# A nanobody against an Anaerolineae glyoxalase

The target was a glyoxalase from Anaerolineae, or possibly one domain of it.

Target sequence: MRLRLELFVKSVPESADFYTRVLGFETVSYQPDNYSVFRLGEIQIALQDRAQLPDDHPLKPQHDERSGLAVEIVLEVDDLDATYARVQNANWPIADELGKRPWGTRDFRVIDPNGLYIRVNELTQ

The site spanned a helix, a strand and a loop. The helix carried Pro13, Ala16, Asp17 and Thr20, the strand ran through Thr27, Ser29 and Tyr30, and the loop held Pro32 and Asp33. Another acidic residue, Asp49, lay nearby.

Starting nanobody, numbered sequentially along its chain: QVQLQESGGGLVQPGGSLRLSCAASGSIFSSYDIGWYRQPPGKQREWVATILVGDTELYADSVKGRFAISRDNAKNTVYLQMNDLKPEDTAVYYCNAVKNKKQSWGQGTQVTVSS

Predicted starting complex, target first:
Amino acid sequence: MRLRLELFVKSVPESADFYTRVLGFETVSYQPDNYSVFRLGEIQIALQDRAQLPDDHPLKPQHDERSGLAVEIVLEVDDLDATYARVQNANWPIADELGKRPWGTRDFRVIDPNGLYIRVNELTQ
Amino acid sequence: QVQLQESGGGLVQPGGSLRLSCAASGSIFSSYDIGWYRQPPGKQREWVATILVGDTELYADSVKGRFAISRDNAKNTVYLQMNDLKPEDTAVYYCNAVKNKKQSWGQGTQVTVSS
Repeated sequence: MRLRLELFVKSVPESADFYTRVLGFETVSYQPDNYSVFRLGEIQIALQDRAQLPDDHPLKPQHDERSGLAVEIVLEVDDLDATYARVQNANWPIADELGKRPWGTRDFRVIDPNGLYIRVNELTQ
Repeated sequence: QVQLQESGGGLVQPGGSLRLSCAASGSIFSSYDIGWYRQPPGKQREWVATILVGDTELYADSVKGRFAISRDNAKNTVYLQMNDLKPEDTAVYYCNAVKNKKQSWGQGTQVTVSS
């Protein structure tokens, strides 16, 4: 079984920039007026423009609602320090700086262009 | 509305290189996401590469490591450097410019990779 996230985003180019340049995802396909797919390891993220959702669609945002309320996306990466440096070199704001947490692992946090909270965590056994 | 003109296509042997150019007129090119698409003989148009406004480069799996997209804002031109060309790269290549979700397309330039 595999997990795939489909994100209905404010701007496909803006989100594509974030997931590729800032987080290091590879582009599988890019169709900003349809369906664009990105991959990092076994993780797949698909982007669609939220403006293309019908007005009565359950996922159509109401009044500029922030995406991902009560959801934290945890990305377990092979090289946390390299990923942190990549985000810093991209000049993307760090929501919570790289550090060891009380539960024993290291992580840092970023917010994607749509308001999704992402924890970038070291890979643990 | 931006108007686009591709150039640089031609006939090349497998393993060879070509550089395509997409020149724009009528608007400032630096504010557009610029893409290259191709239509192989008898197939649907497919995405090849895109350079976003902030100069982030996106590539299809089939061309990664062989093709390079770049932007020269002073010349209002985007390039597609195509190296290690294969017969499968034979297609009409189209330039595409996107701003505010509106697209403009060029007329296309033929690339033929054949011995």

In this first baseline, the binder's CDR2 met the helix and strand, while CDR3 reached target Asp33 and Asp49. From the binder's framework, Trp47 lay across the strand and Lys64 hydrogen-bonded to the backbone of target Thr27.

Every structure and binding outcome here was computed from modelled complexes, and none was measured. Each trial mutated the baseline, meaning the best design so far, and was compared with it.

## CDR2 against the helix and strand

The first trial combined Leu52→Val and Leu58→Pro in CDR2, and predicted binding was much weaker. Leu52 had rested against target Asp17, and Leu58 against target Thr20, Thr27 and Tyr30. Valine has less reach and proline constrains the backbone, so either might have loosened the fit. The variant could not be placed reliably on the target, leaving its contacts unknown.

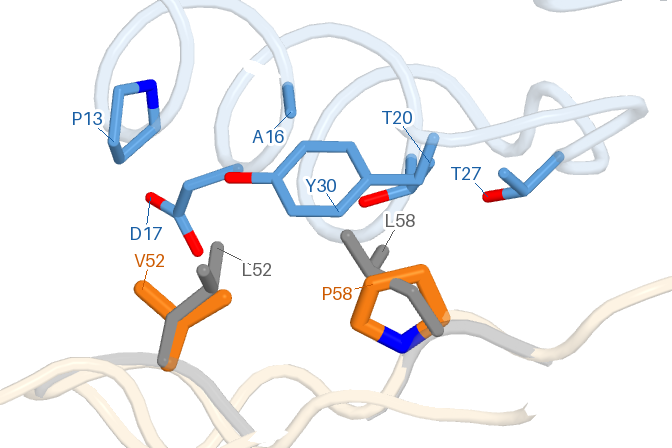
Leu52→Val and Leu58→Pro overlaid on the baseline pose near target Asp17, Thr20 and Tyr30, with old side chains gray, new ones orange and target residues blue. Throughout, dashed lines are the polar contacts of just the one model drawn; some don't hold up in repeat predictions, and the text doesn't count them.

With Thr50→Met, Leu52→Phe and Tyr59→Phe, all in CDR2, the modelled interaction weakened sharply. Thr50 had sat against target Tyr30, whereas Tyr59 only grazed target Thr27. No dependable complex emerged, but the bulkier side chains at 50 and 52 may have crowded the interface.

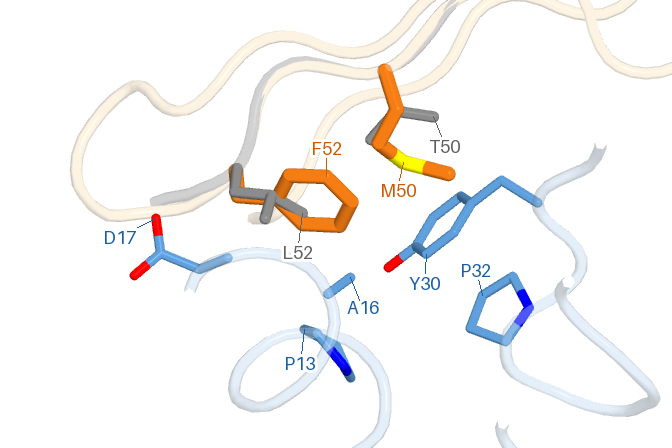
Leu52→Phe and Thr50→Met on the baseline pose, beside target Asp17 and Tyr30.

Leu52→Met with Leu58→Phe also left predicted binding far weaker, and the binding mode uncertain. Both replacements were hydrophobic, suggesting that the target's helix and strand needed a particular shape as well as a nonpolar partner.

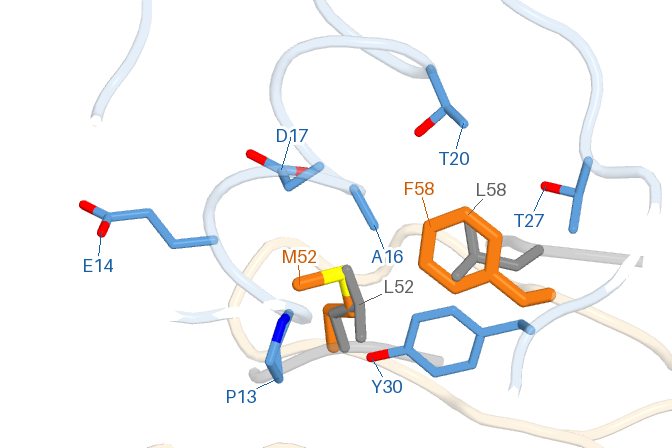
Leu58→Phe and Leu52→Met near target Asp17, Thr20, Thr27 and Tyr30.

Next came Leu52→Pro and Thr56→Val, which greatly weakened the modelled interaction. The binder's Thr56 had hydrogen-bonded to target Asp17, and valine has a similar shape without the hydroxyl. Proline may also have distorted CDR2, although the model gave no firm placement to check.

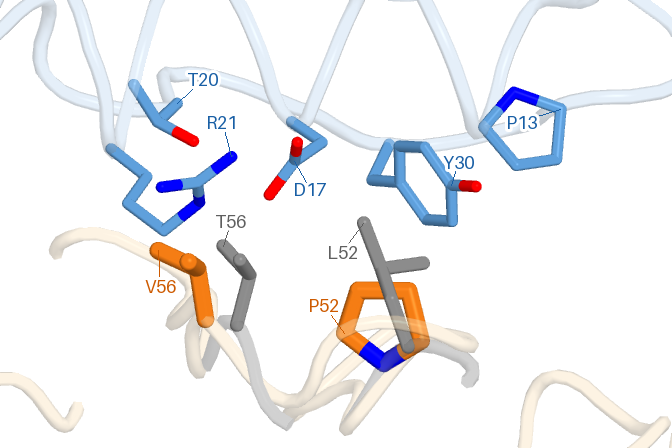
Leu52→Pro and Thr56→Val superimposed on the baseline pose, near target Asp17 and Thr20.

Predicted binding fell steeply with Thr50→Asp, Leu52→Tyr and Leu58→Tyr. The complex was too uncertain to interpret, but a charge beside target Tyr30 could have been costly to bury, and the rings may have been too large for the spaces the leucines filled.

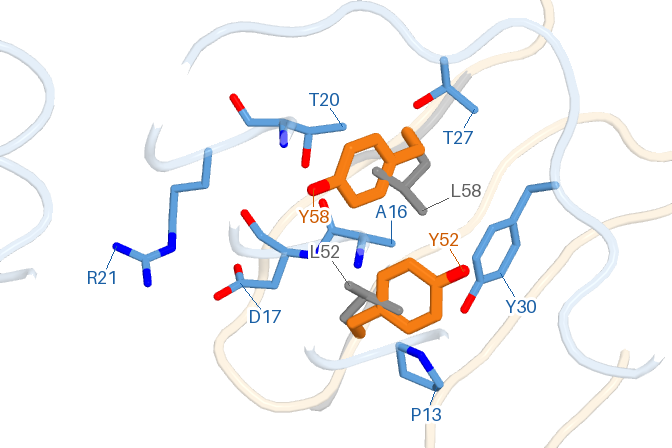
Leu58→Tyr and Leu52→Tyr on the baseline pose, with target Asp17, Thr20 and Tyr30.

Leu58→Ser, paired with Gln103→Gly in CDR3, made the modelled interaction much weaker. Serine offers little of the nonpolar surface that Leu58 had set against target Tyr30, and glycine lacks the amide through which Gln103 had hydrogen-bonded to target Asp33. Either loss might explain why no convincing complex formed.

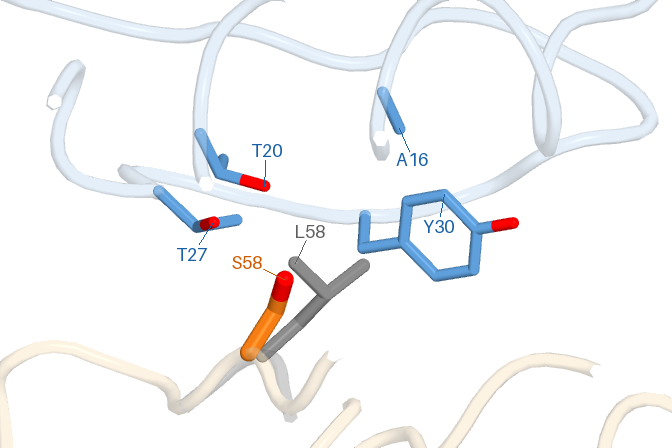
Leu58→Ser laid onto the baseline pose, facing target Thr20, Thr27 and Tyr30.

For Leu52→Asn and Leu58→Arg, predicted binding was again far weaker. Polar groups replaced both leucines, perhaps spoiling their fit against the target's helix and strand, and the binder found no clear position. The starting design remained the baseline.

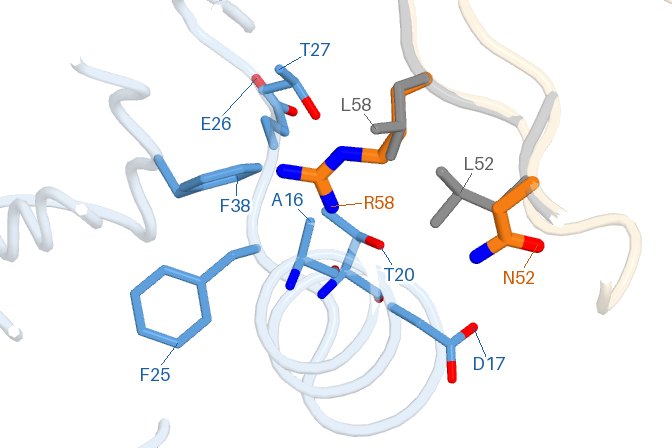
Leu58→Arg and Leu52→Asn on the baseline pose, near target Asp17, Thr20 and Thr27.

## The three CDRs and the target's aspartates

With Ile28→Gly in CDR1, Gly54→Thr in CDR2 and Gln103→His in CDR3, the modelled interaction grew stronger. Binder position 28 had no lasting contact before or after. Gly54 had none either, but Thr54 leaned against target Asp17 and hydrogen-bonded to it, as suits a hydroxyl beside a carboxylate. His103 kept the hydrogen bond to target Asp33 and also pressed against that residue. These additions plausibly outweighed a loosened contact between the binder's own Asp33 and target Pro13, though no mutation could take sole credit. All three entered the baseline.

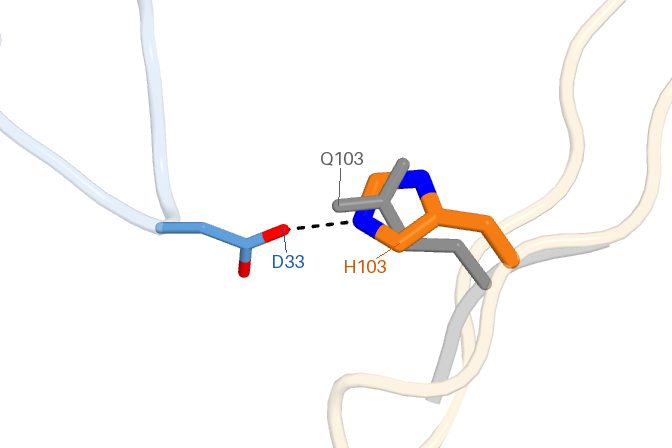
Gln103→His beside target Asp33.

The binder's Asp33→Asn in CDR1, together with Lys101→Arg in CDR3, made predicted binding much weaker. Binder Asp33 had only brushed target Pro13 and Tyr30, while Lys101 had formed a salt bridge with target Asp49. Arginine retains the positive charge, and with no trustworthy complex, the contacts offered no explanation. The baseline stood.

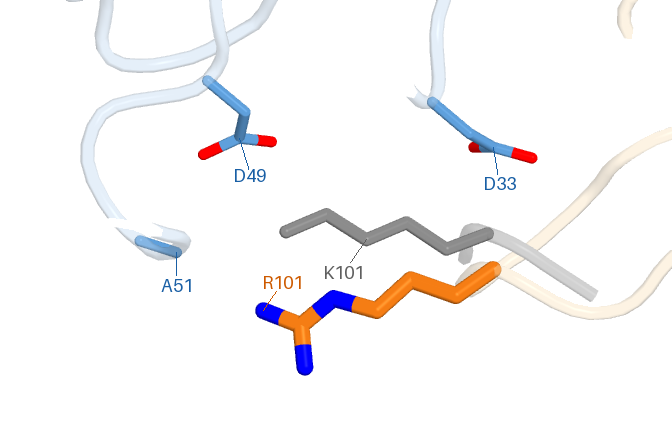
Lys101→Arg overlaid on the baseline pose, near target Asp33, Asp49 and Ala51.

When the binder's Asp33→Asn came with Val98→His in CDR3, predicted binding was stronger. Asn33 only skimmed target Pro13. Val98 had made no consistent contact, whereas His98 settled against target Pro32 and hydrogen-bonded to target Asp33. A ring that can cover proline and also donate a hydrogen bond seemed well suited to this loop, although its effect was not isolated. Both mutations were carried forward.

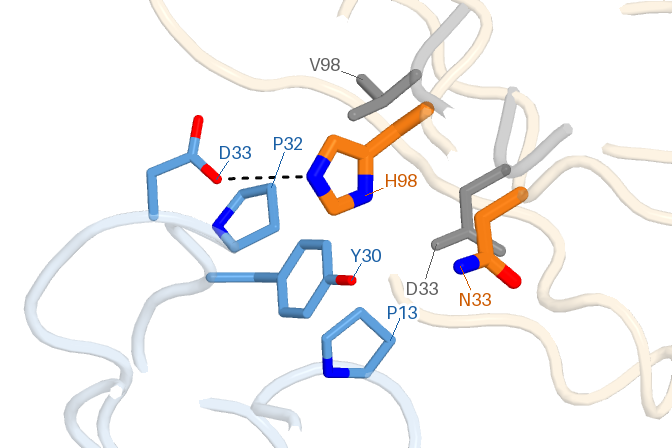
Val98→His and binder Asp33→Asn, with target Pro13, Pro32 and Asp33.

Val53→Thr in CDR2 and Lys101→Arg then strengthened the modelled interaction. Position 53 stayed out of regular contact. Arg101 preserved the salt bridge to target Asp49, lay against Asp49 and Ala51, and hydrogen-bonded to the backbone of target Lys10. Arginine's broad, flat tip can serve several partners at once. Elsewhere, binder Asn33 closed onto target Pro13 and Leu52 reached target Ala16, while His98 lost its hydrogen bond.

This variant became the baseline. It contained both Asn33 and Arg101, the pair that had fared poorly earlier, so their effect apparently depended on the surrounding sequence, which now included His98 and Thr53.

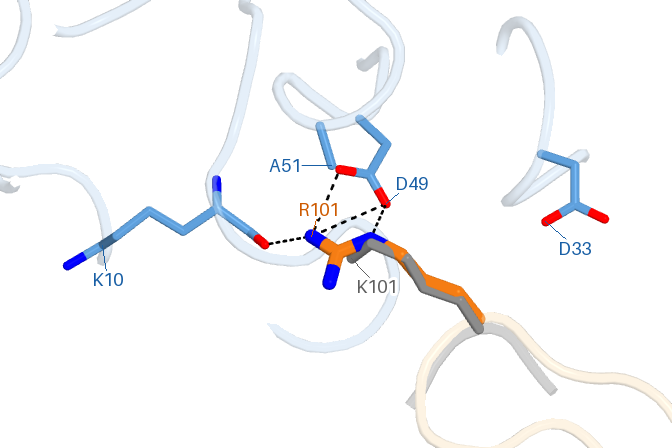
Lys101→Arg among target Lys10, Asp33, Asp49 and Ala51.

## The helix face, Tyr30 and Asp49

Leu52→Met with Tyr59→Leu gave weaker predicted binding. Leu52 had been touching target Pro13, Ala16 and Asp17, and methionine lost Ala16. Position 59 merely grazed target Thr27 either way. Binder Asn33 also slipped from target Pro13, and Arg101 no longer fitted closely against target Asp49 and Ala51, hinting that a small change in CDR2 had shifted the wider interface.

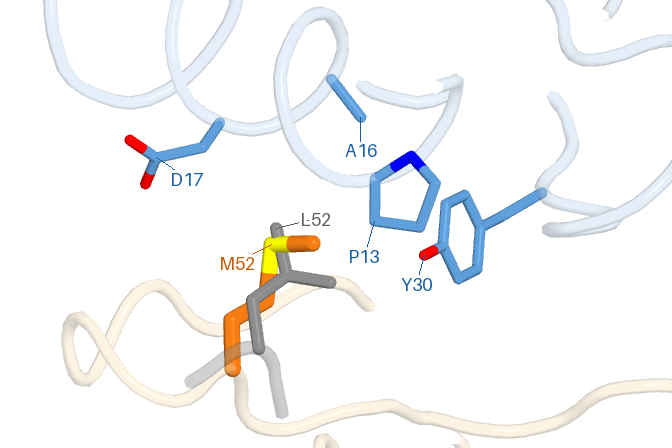
Leu52→Met against target Pro13, Ala16 and Asp17.

The modelled interaction was far weaker with Thr50→Pro, Leu58→Arg and Arg101→Val. The first two replaced side chains that had touched target Tyr30, and valine could supply neither the salt bridge to target Asp49 nor the bond to the Lys10 backbone. Any of these might have mattered, as the variant had no reliable placement.

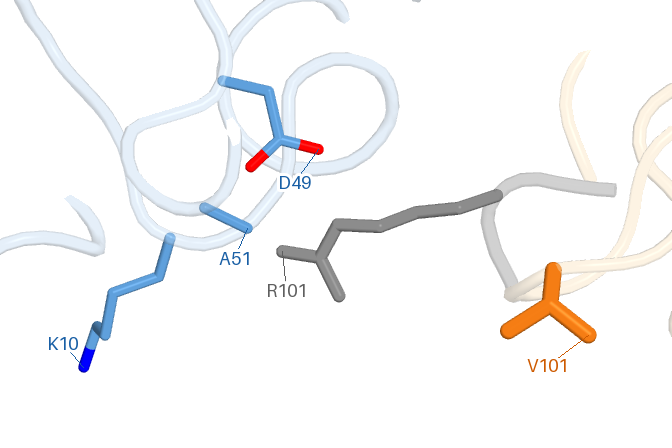
Arg101→Val on the baseline pose, near target Lys10, Asp49 and Ala51.

Thr56→Trp and Leu58→Gly brought a large drop in predicted binding. Tryptophan put a bulky ring where a hydroxyl had met target Asp17, and glycine probably left a gap over target Thr20, Thr27 and Tyr30. The resulting complex was too uncertain to confirm either idea.

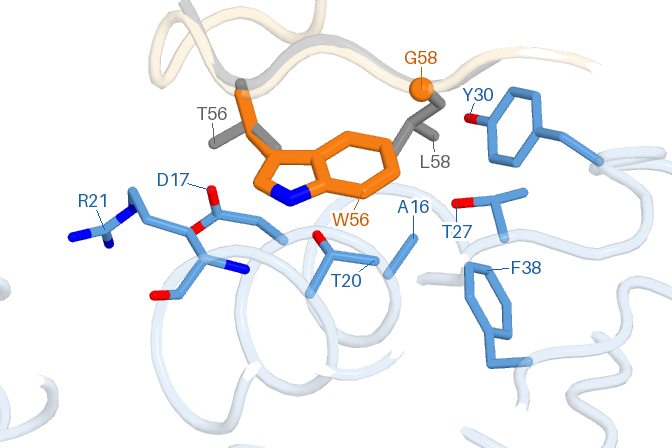
Thr56→Trp and Leu58→Gly superimposed on the baseline pose, with target Asp17, Thr20 and Tyr30.

Combining Asn33→Ser, Thr56→Ile and Arg101→Tyr left the modelled interaction much weaker, with no well-defined binding mode. Serine may have fallen short of target Pro13, isoleucine had no hydroxyl for target Asp17, and tyrosine had no positive charge for target Asp49.

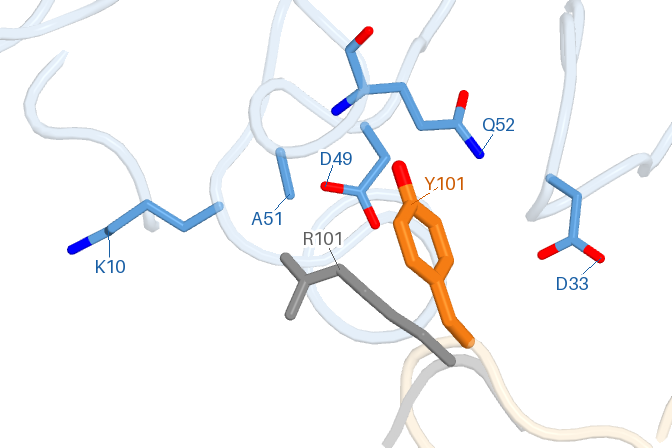
Arg101→Tyr laid onto the baseline pose, near target Lys10, Asp49 and Ala51.

With Asn33→Glu and Thr50→Ile, predicted binding was far weaker. Yet Glu33 still touched target Pro13 and gained both close contact and a hydrogen bond with target Tyr30, which Ile50 also continued to touch. Binder Leu52 lost target Ala16, but the contacts did not account for so large a decline. An extra hydrogen bond was no guarantee of a better design.

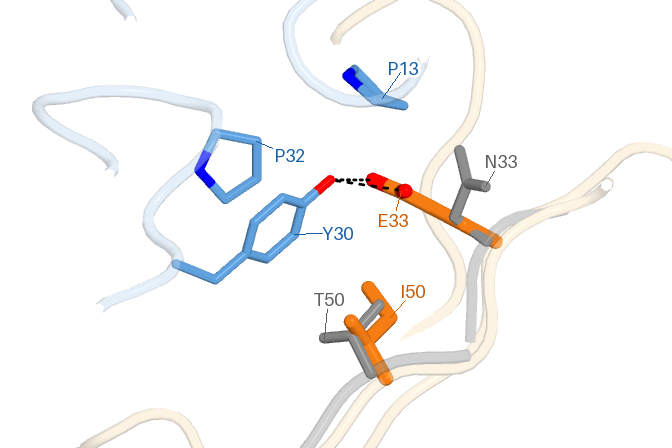
Asn33→Glu and Thr50→Ile beside target Pro13, Tyr30 and Pro32.

## The whole interface

The best design was the baseline established by Val53→Thr and Lys101→Arg. It also carried Ile28→Gly, Asp33→Asn, Gly54→Thr, Val98→His and Gln103→His. Its predicted binding was far stronger than the starting design's, and its interface was modelled with confidence.

Final sequence: QVQLQESGGGLVQPGGSLRLSCAASGSGFSSYNIGWYRQPPGKQREWVATILTTDTELYADSVKGRFAISRDNAKNTVYLQMNDLKPEDTAVYYCNAHKNRKHSWGQGTQVTVSS

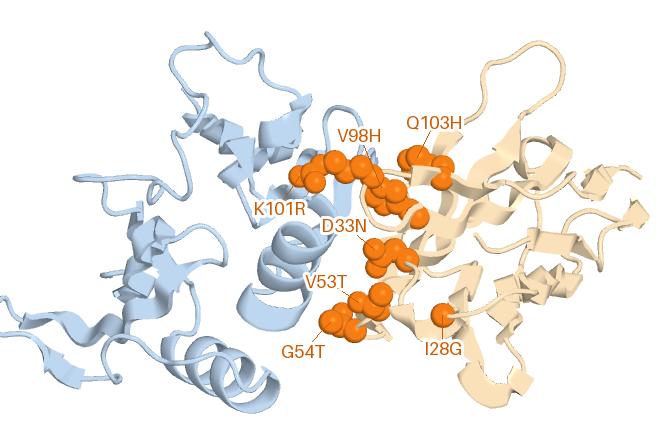
The final complex, with the target pale blue, the binder pale orange and side chains that differ from the start as orange spheres.

Against this target, the predictions favored a closely fitted core: binder Leu52 on the helix at Pro13, Ala16 and Asp17, Leu58 across target Thr20, Thr27 and Tyr30, and a small Thr50 beside Tyr30. Framework Trp47 and Lys64 held the target's strand, though neither was ever varied.

Around that core, they favored hydrogen-bond donors for the target's aspartates: threonines at binder positions 54 and 56 for Asp17, His103 for Asp33, and a positive side chain at 101 for Asp49, with arginine in the best design. Neutral Asn33 met target Pro13, and His98 covered Pro13 and Pro32.

The predictions argued against reshaping positions 50, 52 and 58, removing the hydroxyl at 56 or giving up the charge at 101. Because mutations always came in groups, those warnings were firmest for Leu52 and Leu58, where every variant with a replacement, across many chemistries, had weaker predicted binding.